Q: The target is an ABM domain-containing protein from Lactobacillales: MIIVNAKFYIKEDKKSQFLKEIEGLISASKKDEGCLEYSLYESTDNQLEFVMIENWESQEAIEKHNTNPLLLAFAKNLSTYSSKKPVLQIAETK

The starting nanobody is: EVQLVESGGRLVRTGGSLRLSCAASGRDIGEFTMGWFRQAPGKEREVVAAISGSGSRPWHADFVKGRFTISRDNAKNTVYLQMNSLKPEDTAVYYCAAFELPLDNNPFYDYWGQGTQVTVSS

The two are predicted to dock like this:
Amino acid sequence: MIIVNAKFYIKEDKKSQFLKEIEGLISASKKDEGCLEYSLYESTDNQLEFVMIENWESQEAIEKHNTNPLLLAFAKNLSTYSSKKPVLQIAETK
Amino acid sequence: EVQLVESGGRLVRTGGSLRLSCAASGRDIGEFTMGWFRQAPGKEREVVAAISGSGSRPWHADFVKGRFTISRDNAKNTVYLQMNSLKPEDTAVYYCAAFELPLDNNPFYDYWGQGTQVTVSS
């Protein structure tokens, strides 16, 4: 199982747009083959910081997800929402 | 950094065919998810097709399924869009994009060509 944590740092005036777009992405991603978890969390310390926690069956499942049209649309727009670059952490379970 | 240059856009009649090319330089396209996007006048840029870094995972939007085919040739560092049965609604500027999507600690990056105009006449 592969765990992906994607941290997002969002501009205050773009928060509503970000949340609206990512809601559609979450719904679509949960239907992608091999998706075990796809959930967004907001930091209690900073309401402009978020983490997407993703669990995938395999690297192949992630590669297929990387052609999801809503992910590509989100990726295209992410720099306009972001106050700084996202940070990714990827781990494999034993 | 990767530079992307689209070519092959032109005027064609309804029902015609056209092949777009996206030549990449600077980095290998195998490192990216490659996509074709289009932007019609007064509309937002929308994804038409995408293909994974390995080339084994093509995806096509429903509005072009059966008519358009994305492909890649990693040896030529080039991505293609074969466009068949063209309709006036397909008239747009077509953009090639390379996405550095997460496979490790890389942040999200997207790289774009300058676009190529496709015009489909009645």

All structures and binding changes here are computed predictions, not laboratory measurements.

The first candidate is S54E+L103Y+P107L. Is predicted binding tighter, looser or the same?

A: Looser. In the parent, meaning the best design so far, CDR2 Ser54 hydrogen-bonds to target Glu63. In CDR3, Pro107 rests on target Pro86, while Leu103 only grazes the surface. A glutamate at 54 might repel Glu63, but the candidate has no reliable predicted placement to confirm that.

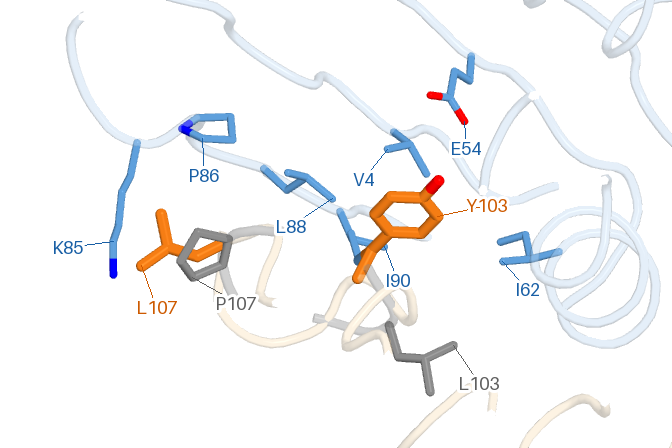
L103Y and P107L are shown with old side chains in gray, new ones in orange, and target residues, including Ile62, Pro86 and Ile90, in blue. Throughout, dashed lines are the polar contacts of just the one model drawn; the description keeps to bonds found in a majority of the models.

Q: Is G53R+F99I+Y109W bad news for binding?

A: Yes, the prediction is worse. Binder Gly53 has no consistent contact, but CDR3 Phe99 lies against target Leu72, Ala75 and Lys76, and CDR3 Tyr109 hydrogen-bonds to target Lys85. Losing the ring at 99 or the hydroxyl at 109 could matter, though no dependable complex emerges.

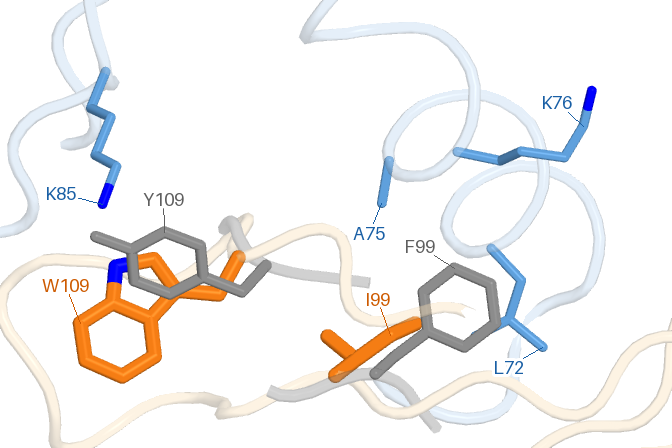
F99I and Y109W are shown with target Leu72, Ala75, Lys76 and Lys85.

Q: Is binding impaired by A50G+S52E+P107L?

A: Yes, it is predicted to be impaired. In the parent's CDR2, Ala50 brushes target Thr67 and Leu72, and Ser52 sits against target Glu63. Again an acid arrives near Glu63 while the binder loses Pro107. Either could hurt, but the candidate's position on the target is unresolved.

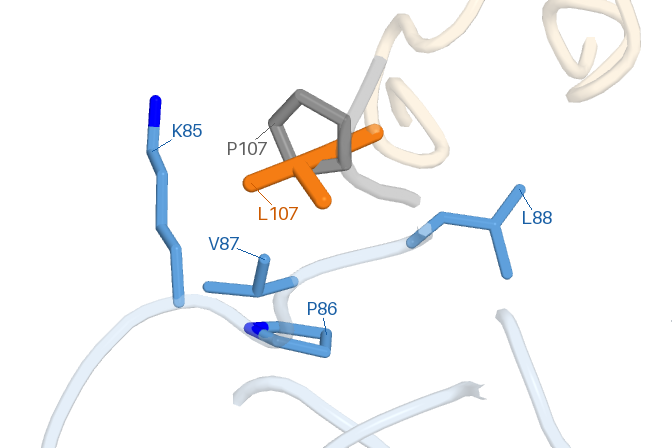
P107L is shown with target Lys85, Pro86, Val87 and Leu88.

Q: Does T33M+F108M tend to improve or spoil binding?

A: It tends to spoil predicted binding. CDR1 Thr33 hydrogen-bonds to the backbone of target Asn66, and CDR3 Phe108 nestles against target Phe8, Leu78 and Pro86. Flexible methionine offers neither a hydroxyl nor a flat ring, which may explain the loss, although the new contacts are uncertain.

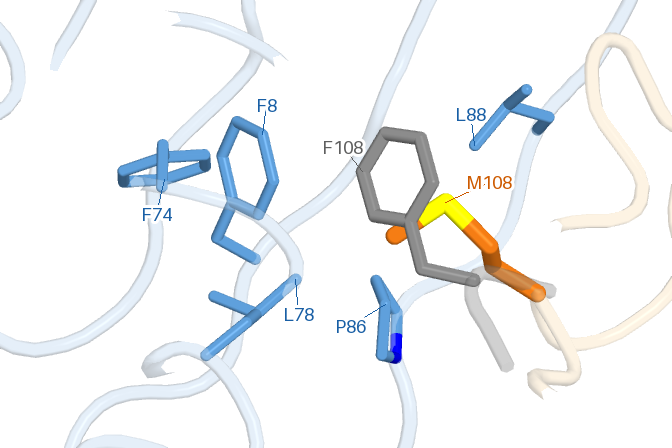
F108M is shown with target Phe8, Leu78, Pro86 and Leu88.

Q: Assess whether F99L+P102E damages binding.

A: It does; modelled binding suffers. Leucine shrinks the binder's Phe99, and glutamate puts a charge where CDR3 Pro102 skims target Ile62, Asn66, Leu88 and Ile90. That mostly nonpolar surface probably suits an acid poorly, but no clear binding arrangement is predicted.

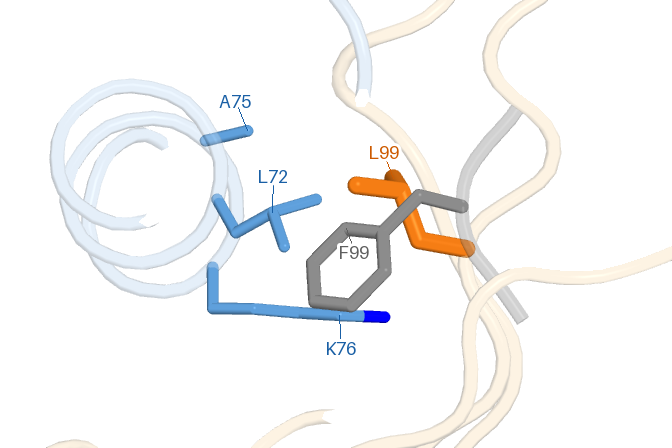
F99L is shown with target Leu72, Ala75 and Lys76.

Q: Give a verdict on S52G+G53D: tighter, looser or the same?

A: Looser, by prediction, so the starting design remains the parent. CDR2 loses the serine side chain that meets target Glu63 and gains an acid next door. Repulsion or an altered loop shape is plausible, with no trustworthy complex to distinguish them.

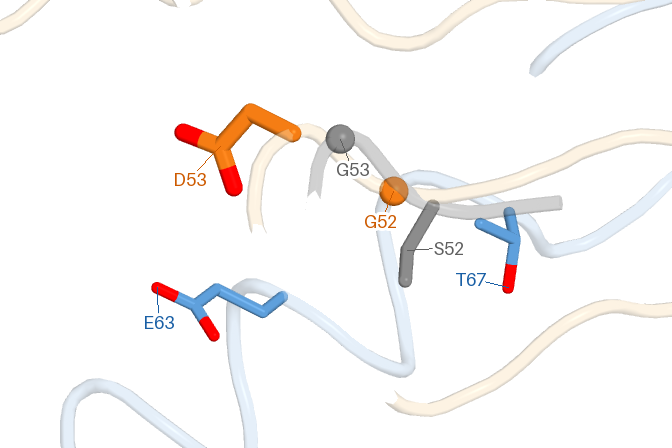
S52G and G53D are shown with target Glu63 and Thr67.

Q: Is R57Y bad news for binding?

A: No, it is good news: predicted binding improves greatly. CDR2 Arg57 holds its positive charge close to target Lys64. Tyrosine keeps the contact with that lysine and also leans on target Glu63, which gains a hydrogen bond from binder Ser52. The likely benefit is replacing a repelling charge with a neutral ring that can lie along both side chains. This candidate becomes the parent.

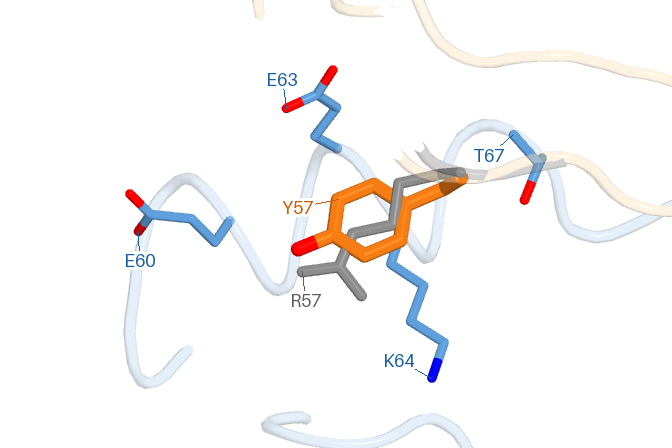
R57Y is shown with target Glu60, Glu63, Lys64 and Thr67.

Q: Is binding impaired by T33F+F99E?

A: Yes, severely, in the prediction. A bulky ring replaces binder Thr33, which bonds to the backbone of target Asn66, and a charge replaces binder Phe99 over target Leu72 and Ala75. Crowding and lost hydrophobic contact are both possible, but the candidate cannot be placed reliably.

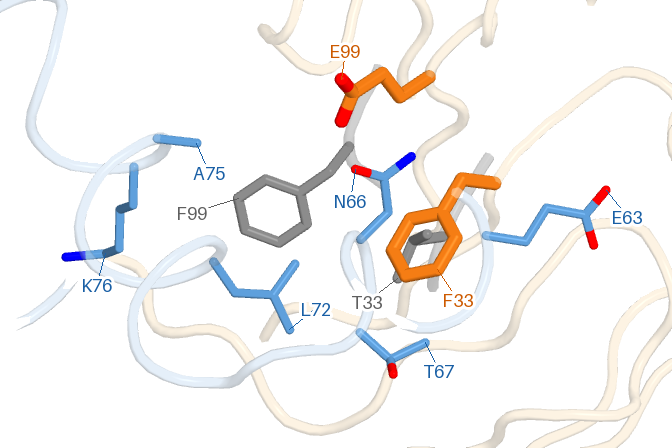
T33F and F99E are shown with target Asn66, Thr67, Leu72, Ala75 and Lys76.

Q: Does T33Y+L103H+F108I tend to improve or spoil binding?

A: It is expected to spoil it badly. Binder Thr33 again gives way to a large ring. In CDR3, the leucine against target Ile62 turns polar, and the ring against target Phe8, Leu78, Pro86 and Leu88 disappears. With three substitutions and no settled complex, the blame cannot be divided.

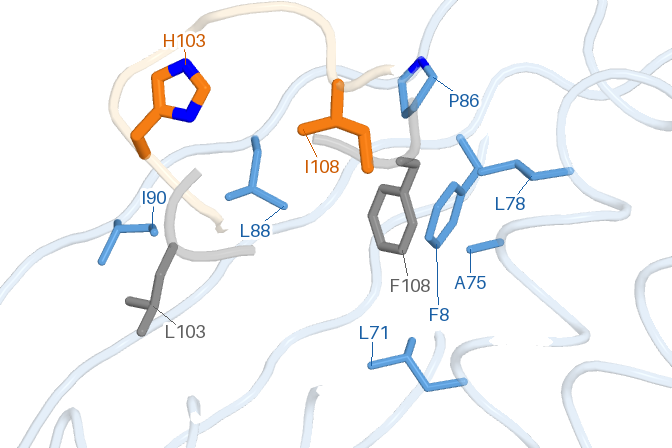
F108I and L103H are overlaid on the parent's pose, with target Phe8, Leu78, Pro86, Leu88 and Ile90.

Q: Assess whether P58T+N106G+P107E damages binding.

A: It doesn't; predicted binding improves, and all three substitutions carry forward. In CDR3, Asn106 has no lasting contact, whereas Gly106 forms a backbone-to-backbone hydrogen bond with target Leu88. Binder Glu107 lies against target Lys85, where the proline only skims target Pro86 and Leu88. A more flexible loop may align better with the target's strand, and an acid suits a neighboring lysine. CDR2 position 58 makes no regular contact either way.

Elsewhere, binder Thr33 trades its hydrogen bond with target Asn66 for packing, and framework Phe37 and Arg45 reach target Leu72 and Lys76, respectively. Binder Phe99 loses target Lys76, and binder Phe108 loses target Phe8. No single substitution can take the credit.

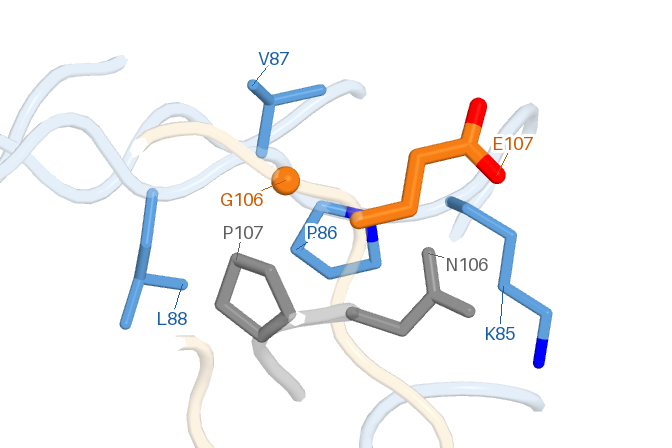
P107E and N106G are shown with target Lys85, Pro86, Val87 and Leu88, the old binder overlaid on the new pose.

Q: What is the verdict on E107W: tighter, looser or the same?

A: Looser, as modelled. The binder's tryptophan keeps the contact with target Lys85 and adds target Pro86, so touching more is not enough. Glutamate's negative charge may be worth more beside the lysine than a large ring.

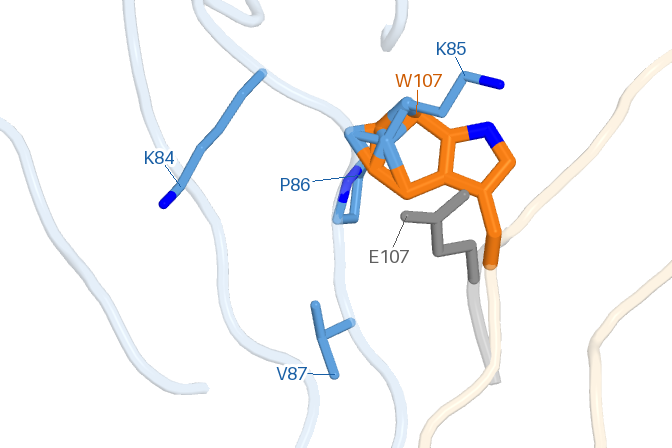
E107W is shown with target Lys84, Lys85, Pro86 and Val87.

Q: Is Y57R+N105D bad news for binding?

A: Yes, predicted binding is far worse. Binder Arg57 again puts like charges together at target Lys64. In CDR3, Asp105 retains asparagine's hydrogen bond to the backbone of target Ile90 and adds contact with target Gln89. Binder Thr33 and Ser56 even gain hydrogen bonds, to target Asn66 and Glu63. Given the effect of R57Y alone, arginine is the likelier cause, though N105D may contribute.

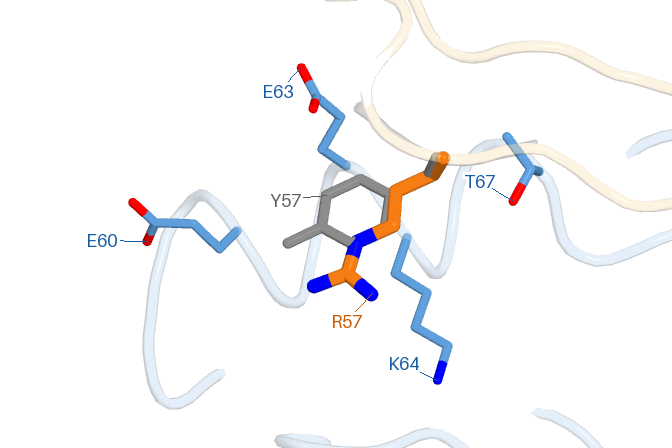
Y57R is shown with target Glu60, Glu63, Lys64 and Thr67.

Q: Is binding impaired by F99N?

A: Yes, computed binding falls sharply. Binder Phe99 covers target Leu72 and Ala75, which the smaller, polar asparagine hardly reaches. Binder Thr33 also loses touch with that leucine. This lone substitution suggests that the helical patch needs a large hydrophobic partner.

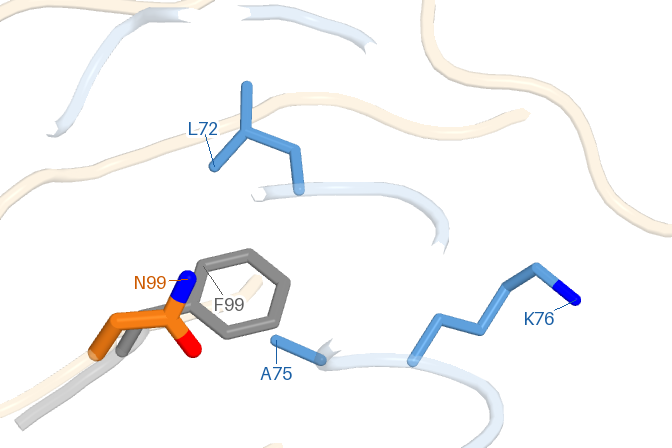
F99N is shown with target Leu72, Ala75 and Lys76.

Q: Does E31T+L101V tend to improve or spoil binding?

A: It tends to improve predicted binding, making this the new parent. CDR3 Leu101 rests on target Asn66, whereas valine lightly meets target Leu88 and Ile90. Binder Asp104 gains a backbone-to-backbone hydrogen bond with Ile90, and framework Val47 picks up target Leu72 as binder Thr33 releases it. The shorter side chain may let the loop settle along the strand. CDR1 position 31 has no persistent contact before or after, but its contribution cannot be excluded.

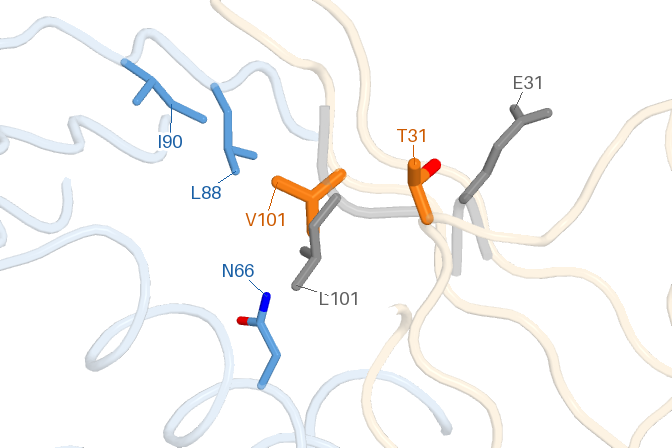
L101V and E31T are shown with target Asn66, Leu88 and Ile90.

Q: Assess whether D104T damages binding.

A: It doesn't; predicted binding is about the same, and the parent stays. Binder position 104 bonds to target Ile90 through its backbone, which threonine supplies just as aspartate does.

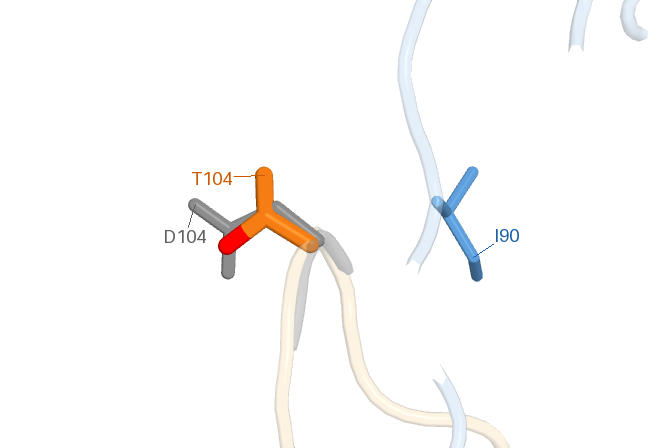
D104T is shown with target Ile90.

Q: Give a verdict on Y57F+D104T: tighter, looser or the same?

A: About the same in the prediction, so neither substitution is kept. Binder Phe57 still lies against target Glu63 and Lys64 and adds target Glu60, while binder Thr104 preserves the backbone bond. Since D104T alone changes little, the tyrosine's hydroxyl appears dispensable.

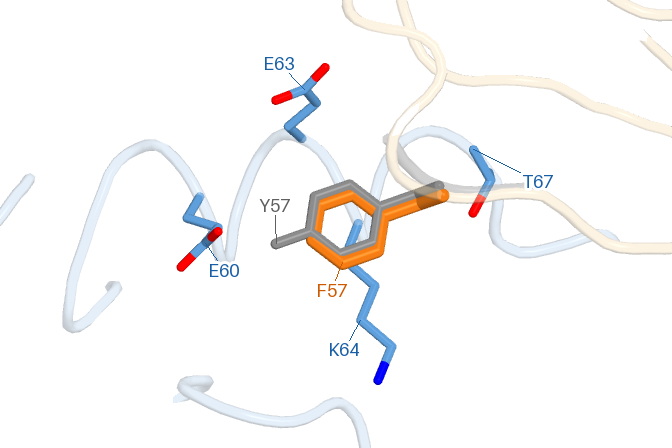
Y57F is shown with target Glu60, Glu63, Lys64 and Thr67.

Q: Which design is best overall?

A: The one carrying E31T+R57Y+P58T+L101V+N106G+P107E. It is predicted to bind far better than the start, with a confidently modelled interface: EVQLVESGGRLVRTGGSLRLSCAASGRDIGTFTMGWFRQAPGKEREVVAAISGSGSYTWHADFVKGRFTISRDNAKNTVYLQMNSLKPEDTAVYYCAAFEVPLDNGEFYDYWGQGTQVTVSS

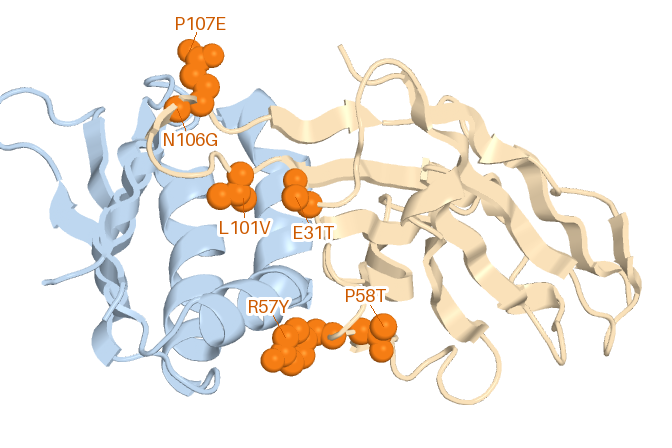
The whole final complex is shown with the target in pale blue, the binder in pale orange and side chains that differ from the start as orange spheres.

Q: What does this target want from a binder?

A: Along the target's helices, the predictions favor a neutral aromatic at binder position 57, against target Glu63 and Lys64, and small hydrogen-bonding serines at binder positions 52 and 54. They favor keeping binder Phe99 over target Leu72 and Ala75, with binder Phe37, Val47, Trp59 and Trp112 covering the surface from target Pro69 to Lys76.

Along the target's strand and the loop before it, they favor backbone pairing: binder Asp104, Gly106 and Phe108 bond to target Ile90, Leu88 and Pro86, respectively. That arrangement comes with valine at binder position 101 and tolerates threonine at 104. Beside target Lys85, binder position 107 does better with glutamate than tryptophan.

The clearest things to avoid in the binder are a positive charge at 57 and a small polar residue at 99. Acids at 52 to 54, bulky residues at 33 and losing the ring at 108 also look unfavorable, though they appear only in combination with other substitutions.